Designing a minibinder against TsaE

The target was the tRNA threonylcarbamoyladenosine biosynthesis protein TsaE.

Target sequence: MSASSDSRPTTTTTAAAEQTEAVGAALAARLSPGDVVLLAGEMGSGKTTFVRGAARALGYDGPVTSPTFTIGRRYDGRVPIAHLDLHRLASLDDEDPALLDDYLTPDAVAFVEWPEVAEPGLEHVRARVTLAHAGGDRRTITVEPAGGSS

Starting binder sequence: RNYSKKNAEYFLETIDELAEENPELFDKEFVESLKEILEAFGPDDEEYTEEATEFLDELLEEKNQ

Structure prediction before any mutation:
Amino acid sequence: MSASSDSRPTTTTTAAAEQTEAVGAALAARLSPGDVVLLAGEMGSGKTTFVRGAARALGYDGPVTSPTFTIGRRYDGRVPIAHLDLHRLASLDDEDPALLDDYLTPDAVAFVEWPEVAEPGLEHVRARVTLAHAGGDRRTITVEPAGGSS
Amino acid sequence: RNYSKKNAEYFLETIDELAEENPELFDKEFVESLKEILEAFGPDDEEYTEEATEFLDELLEEKNQ
């Protein structure tokens, strides 16, 4: 079974927030409007730090914080950036599914933290990023370009 | 594409700023990891990916100044 041409997972170990931001920036260089990036990982694994680096590389210099009390935030880079956190959603049955449509638009690049509850229905996924603790201040970041059905 | 070129330019500016803040974190091994990420998505806009990786090599040389 052949892999897609030159598309392959990468794994990076980071030791500081600046490195995690740099990994996010590298991924963002390969994103286009409408792309969705899934961010999986435990609390404190660096998901929001990753988004901060990615947003800077998309031209946004402002604050990036977890959207813990809302479903998402929007940032104005060179393109619109949607930053969603689905952690507190037990099921989309309890929320209006059109709420995601307000964020996941064709002109925006989207970063979705805790995507598992919505993942089967998400379209235009460009990459899945998995962040994990690796002892002390270290993290591992695995970037998997989308190579499956969608 | 024009959009991919802008993303590469913003990426490189971002890396340059982060490396200024803590240059020891941008050693050869880590910079190679960044290149691998840029290359992970296949050959779309290969020209800009090659330019970005050449810039990262120059950044490493700058840190030795």

All structures and outcomes here were predicted rather than measured, and real binding may differ.

Trial 1. L18->F/F41->P was predicted to weaken binding relative to the starting design, which remained the baseline. Binder F41 had rested against target L27, R30, R126, A127, V143 and P145, whereas proline only grazed D6 and R30. Proline also fits poorly in helices, making it the likelier culprit, although binder F18 traded target E21 and A22 for Q19.

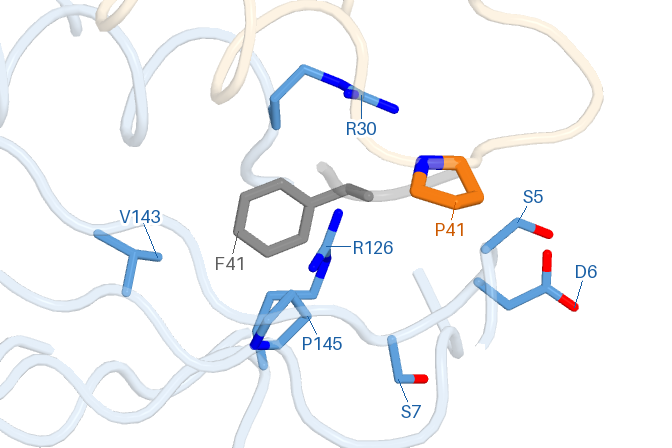
F41->P, with the old side chain gray, the new one orange and target residues, including R30, R126, V143 and P145, blue. Only one of the repeated predictions is pictured each time, with dashes for its possible hydrogen bonds; some don't hold up in repeat predictions, and the text doesn't count them.

Trial 2. I15->Y/F30->Y sharply weakened predicted binding and was dropped. Binder Y15 still touched target A22. Binder Y30 hydrogen-bonded to the backbone of target Q19 but lost phenylalanine's contacts with A22 and V23, suggesting that a hydroxyl was a poor trade for that nonpolar packing.

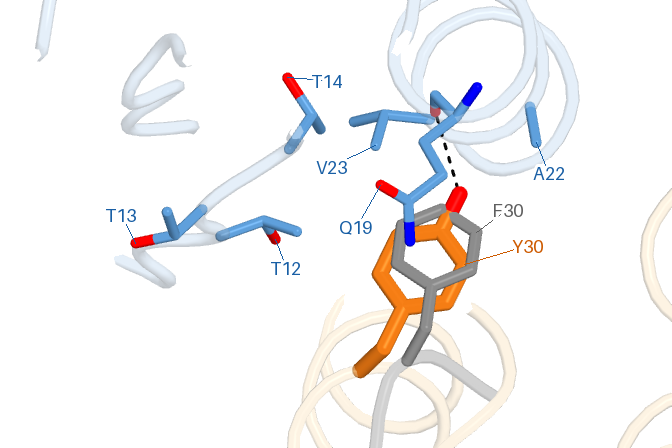
F30->Y beside target T12, Q19, A22 and V23.

Trial 3. Y3->T/I37->W was predicted to weaken binding greatly, so the baseline stood. Shortening binder Y3 gave up target L31, S32, P33 and V79. Binder W37 reached further than isoleucine, to target T10, T12, L27, I141 and V143, but binder F30 and S33 lost hold of target T12. The bulky ring may have crowded its neighbours.

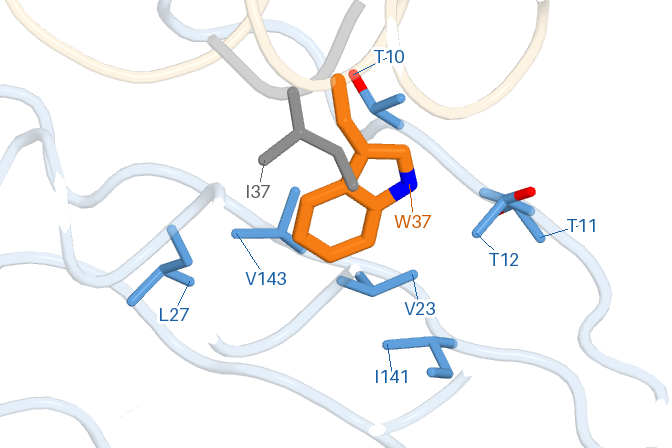
I37->W among target T10, T12, V23, L27, I141 and V143.

Trial 4. With I15->V/F41->M, predicted binding weakened substantially, and neither swap was kept. The shorter binder V15 no longer reached target A22. Binder M41 retained most of phenylalanine's partners and made a backbone hydrogen bond to target R126, but missed V143. A flexible chain perhaps filled this site less well than a flat ring.

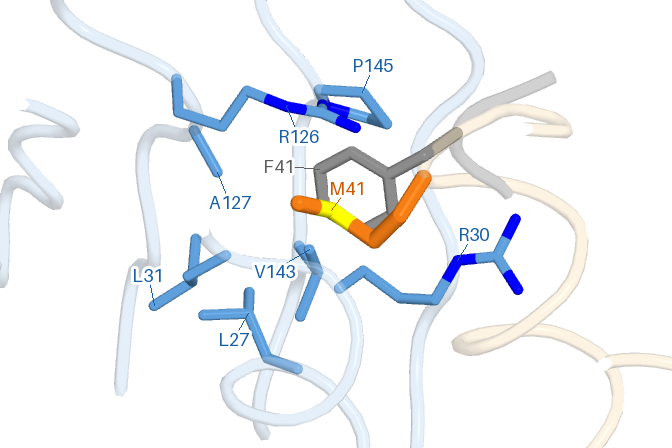
F41->M near target L27, R30, R126, V143 and P145.

Trial 5. F26->L/F30->T/L34->K was predicted to weaken binding severely and was discarded. The binder could not be placed reliably, leaving no new contacts to read. All three original residues had covered target A22, and binder F30 and L34 also V23. Putting polar and charged groups there plausibly spoiled a hydrophobic patch.

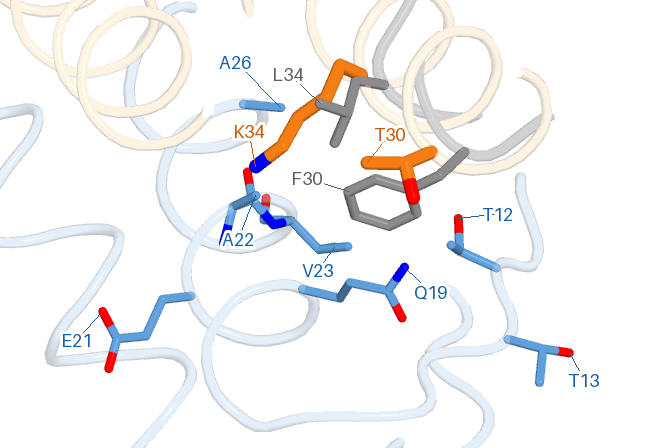
F30->T/L34->K, laid onto the earlier design's pose, near target T12, Q19, A22 and V23.

Trial 6. K6->E/L12->Q/L25->G was predicted to strengthen binding, and this design became the baseline. Binder K6 had placed a positive charge near target R78, and glutamate now lay against that arginine without the repulsion. Binder G25 gave up leucine's side-chain contacts but kept the backbone hydrogen bond to target Q19, while position 12 made no lasting target contact either way. Charge relief was a plausible explanation, though no swap was tested alone.

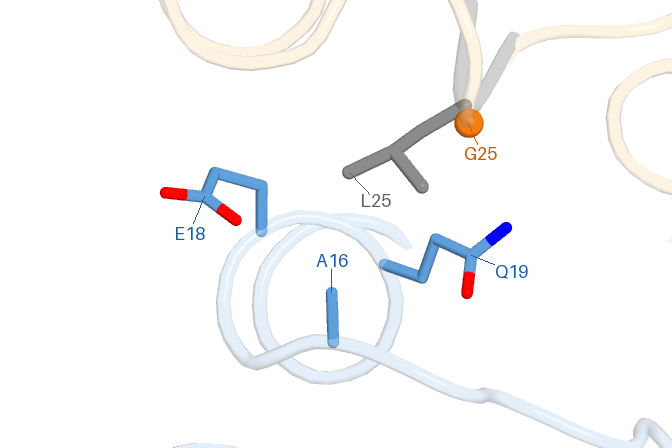
L25->G beside target A16, E18 and Q19.

Trial 7. F11->Y/F41->Y was predicted to weaken binding greatly and was not retained. Binder Y41 kept the old contacts and added hydrogen bonds involving target R126 and E144. Binder Y11, however, lost target A25, A26 and A29, and the salt bridge from binder E17 to target R56 disappeared. The alanines' methyl groups offered a hydroxyl no partner, which may have contributed.

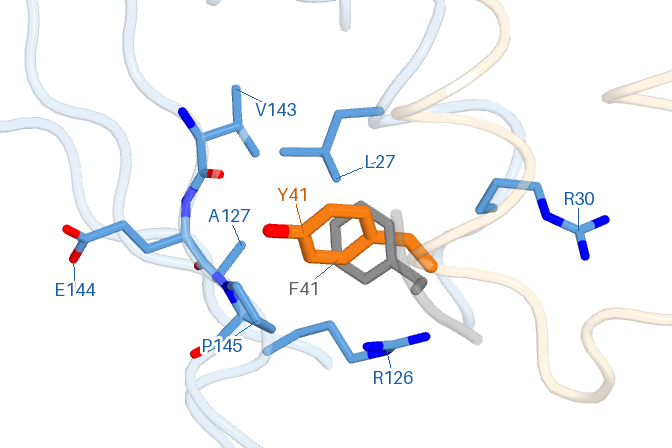
F41->Y among target L27, R30, R126, E144 and P145.

Trial 8. E6->R/Y10->D/A40->N weakened predicted binding, leaving the baseline unchanged. Binder D10 formed a salt bridge with target R78, but binder R6 put a like charge beside that same residue, possibly offsetting the benefit. Binder N40 picked up target S7 and still hydrogen-bonded to the backbone of R8.

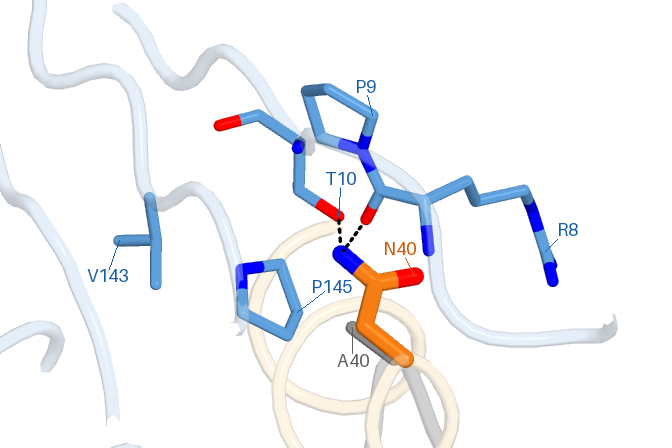
A40->N near target R8, P9 and T10.

Trial 9. For F11->Y/G42->T, the prediction was weaker binding, and the pair was dropped. Binder Y11 held target A26 and A29 this time but again lost A25. Binder G42 had made a backbone hydrogen bond to target R30. Threonine merely brushed that residue, and binder D44 lost its salt bridge to it, so the loop may have depended on glycine's flexibility.

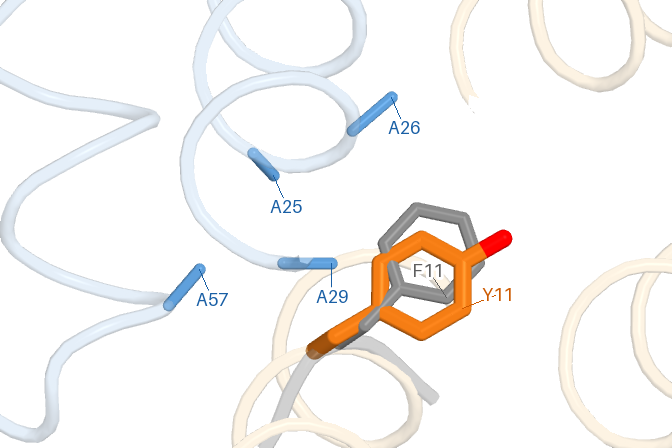
F11->Y facing target A25, A26, A29 and A57.

Trial 10. N7->I/E21->W/F41->D was predicted to weaken binding drastically and was set aside. The binder shifted, and none of the new residues held a stable target contact. Binder position 7 lost its hydrogen bonds to target A29, L31 and R78, and position 21 its salt bridge with target R56. A charged aspartate was probably also ill suited to the partly hydrophobic site of binder F41.

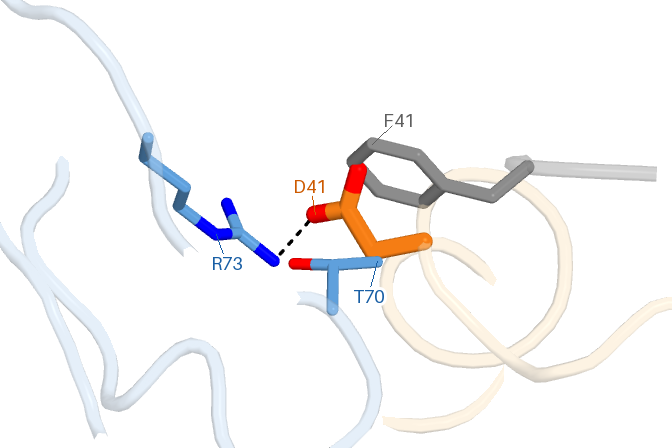
F41->D, with the old binder laid onto the new pose, near target T70 and R73.

Trial 11. E6->Y/N7->F/L34->Y left predicted binding far weaker, and the baseline stayed. No dependable binding position emerged. Large rings had replaced binder E6 and N7 beside target R78, and binder L34 over target A22 and V23. Crowding or lost hydrogen bonds could have been responsible, but the structure could not say.

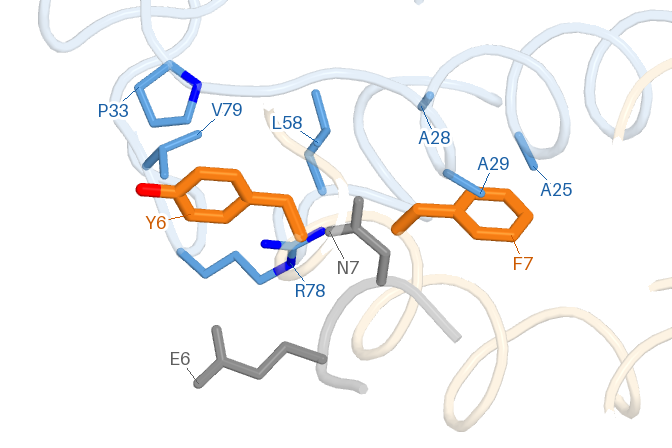
E6->Y/N7->F, laid onto the earlier design's pose, near target A28, A29, L58 and R78.

Trial 12. F30->N/A40->D was predicted to weaken binding heavily and was rejected. Again the binder's placement was uncertain. As in trial 5, a small polar residue had replaced binder F30, presumably uncovering target A22 and V23. Binder A40 had hydrogen-bonded to target R8 backbone to backbone, and aspartate's effect there remained unknown.

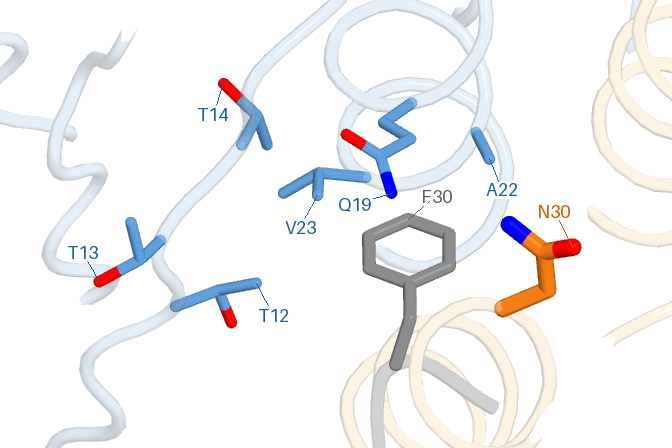
F30->N, laid onto the earlier design's pose, near target T12, Q19, A22 and V23.

Trial 13. Weaker binding was predicted for Y10->L/F41->Y, so neither swap carried forward. Binder L10 kept tyrosine's partners and added target L58. Binder Y41 hydrogen-bonded to the backbone of target V143 and E144, but the links from binder A40 to target R8 and binder D44 to target R30 were lost. Accommodating the hydroxyl may have disturbed its surroundings.

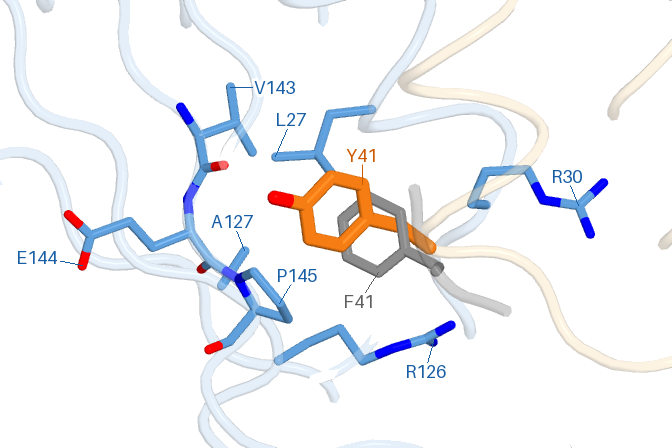
F41->Y beside target R30, V143, E144 and P145.

Trial 14. I37->T/F41->Y/D44->Q was predicted to weaken binding by a wide margin and was discarded. All three binder positions came away from the target. Gone were isoleucine's contacts with target T10, V23 and A26, and aspartate's salt bridge with target R30. Since binder Y41 had stayed seated in trials 7 and 13, the other swaps probably contributed to the detachment.

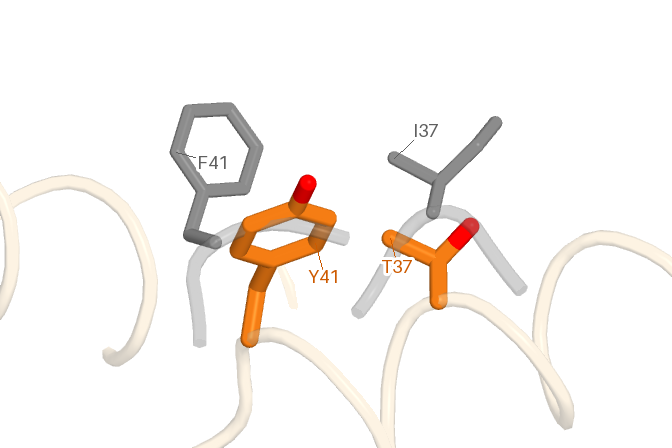
I37->T/F41->Y, with the old binder laid onto the new pose and no target residue close enough to draw.

Trial 15. L18->M/F26->L/D44->S weakened predicted binding and was not kept. Binder L18 had nestled against target E18, E21, A22 and R56, while methionine only skimmed E18 and A22. Binder L26 fell short of target A22, and binder S44 could not form a salt bridge with target R30. These losses likely added up.

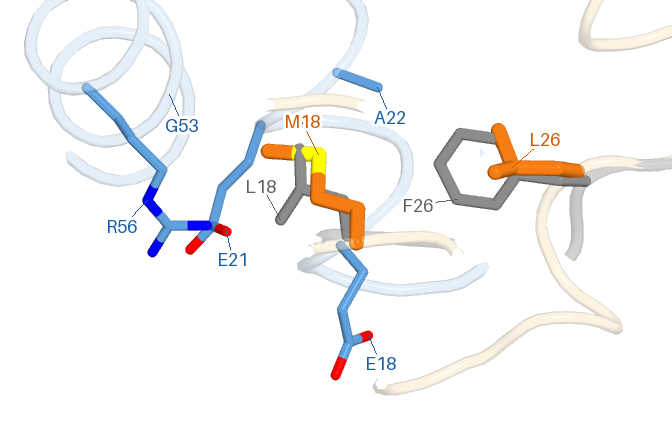
L18->M/F26->L near target E18, E21, A22 and R56.

Trial 16. Y3->R/N7->L/T14->Y was predicted to weaken binding, and the baseline held. Binder R3 gained target V79, and binder L7 touched target L58 and R78 but lacked asparagine's hydrogen bonds. Binder Y14 exchanged threonine's bonds to the backbone of target R56 and A57 for one to target E21. The new contacts apparently did not repay those lost to the target backbone.

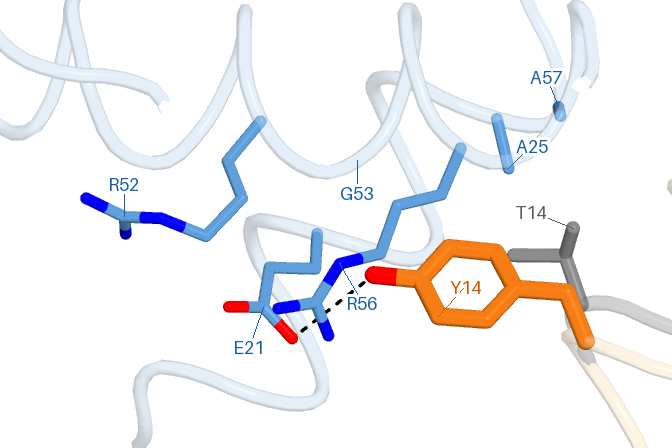
T14->Y among target E21, A25, G53, R56 and A57.

Trial 17. N7->R/Y10->D was predicted to strengthen binding and became the baseline. Binder R7 hydrogen-bonded to the backbone of target A28 and L31 while lying against L58 and R78. Binder D10 replaced tyrosine's contact with target R78 by a salt bridge. Unlike in trial 8, binder E6 was present and also paired with that arginine, suggesting that the aspartate's value depended on its neighbours.

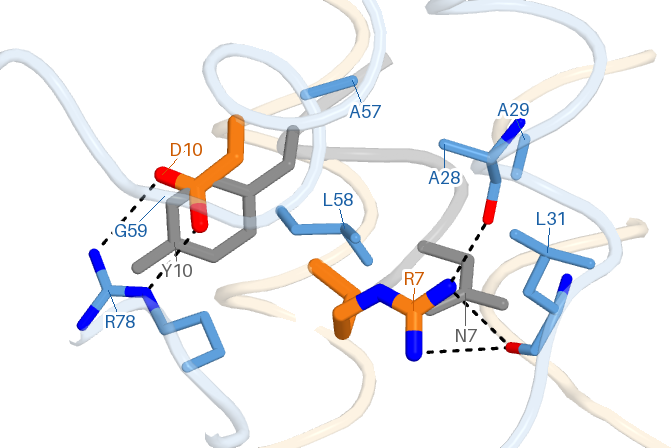
N7->R/Y10->D among target A28, L31, L58, G59 and R78.

That last design was the best overall. It carried K6->E/N7->R/Y10->D/L12->Q/L25->G, had a confidently modelled interface, and was predicted to bind much more strongly than the start.

Final binder sequence: RNYSKERAEDFQETIDELAEENPEGFDKEFVESLKEILEAFGPDDEEYTEEATEFLDELLEEKNQ

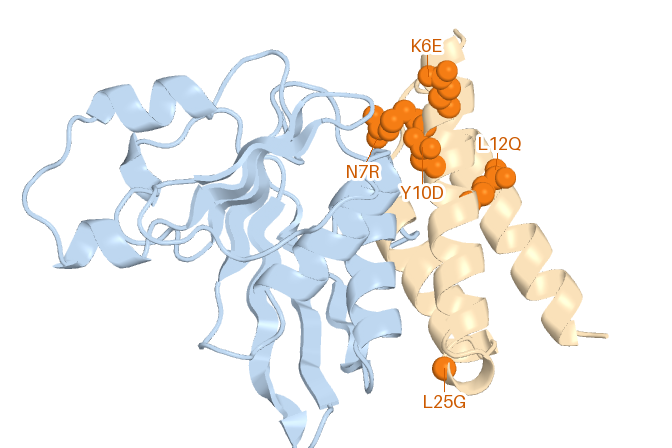
The final complex, with the target pale blue, the binder pale orange and side chains that differ from the start as orange spheres.

What did this target want? Because swaps always came in groups, the preferences were inferred. The predictions favored nonpolar cover over the target helix bearing A22, V23, A25, A26 and A29, supplied by binder F11, I15, L18, F26, F30, L34, I37 and L38. They also favored phenylalanine at binder position 41, against target L27, R30, V143 and P145.

Around that core, they favored acidic side chains facing target arginines: binder E6 and D10 for R78, E17 for R56, and D44 for R30. Binder positions 7 and 14 did best with side chains that could hydrogen-bond to the target backbone, here arginine and threonine. Glycine served at binder positions 25 and 42, where the backbone made the bond.

The predictions argued against a positive charge at binder position 6, hydrophobic replacements at 7, tyrosine at 11, 30 or 41, and shrinking, enlarging or polarizing the nonpolar core. Extra contacts at one position repeatedly failed to improve predicted binding when established ones were lost elsewhere.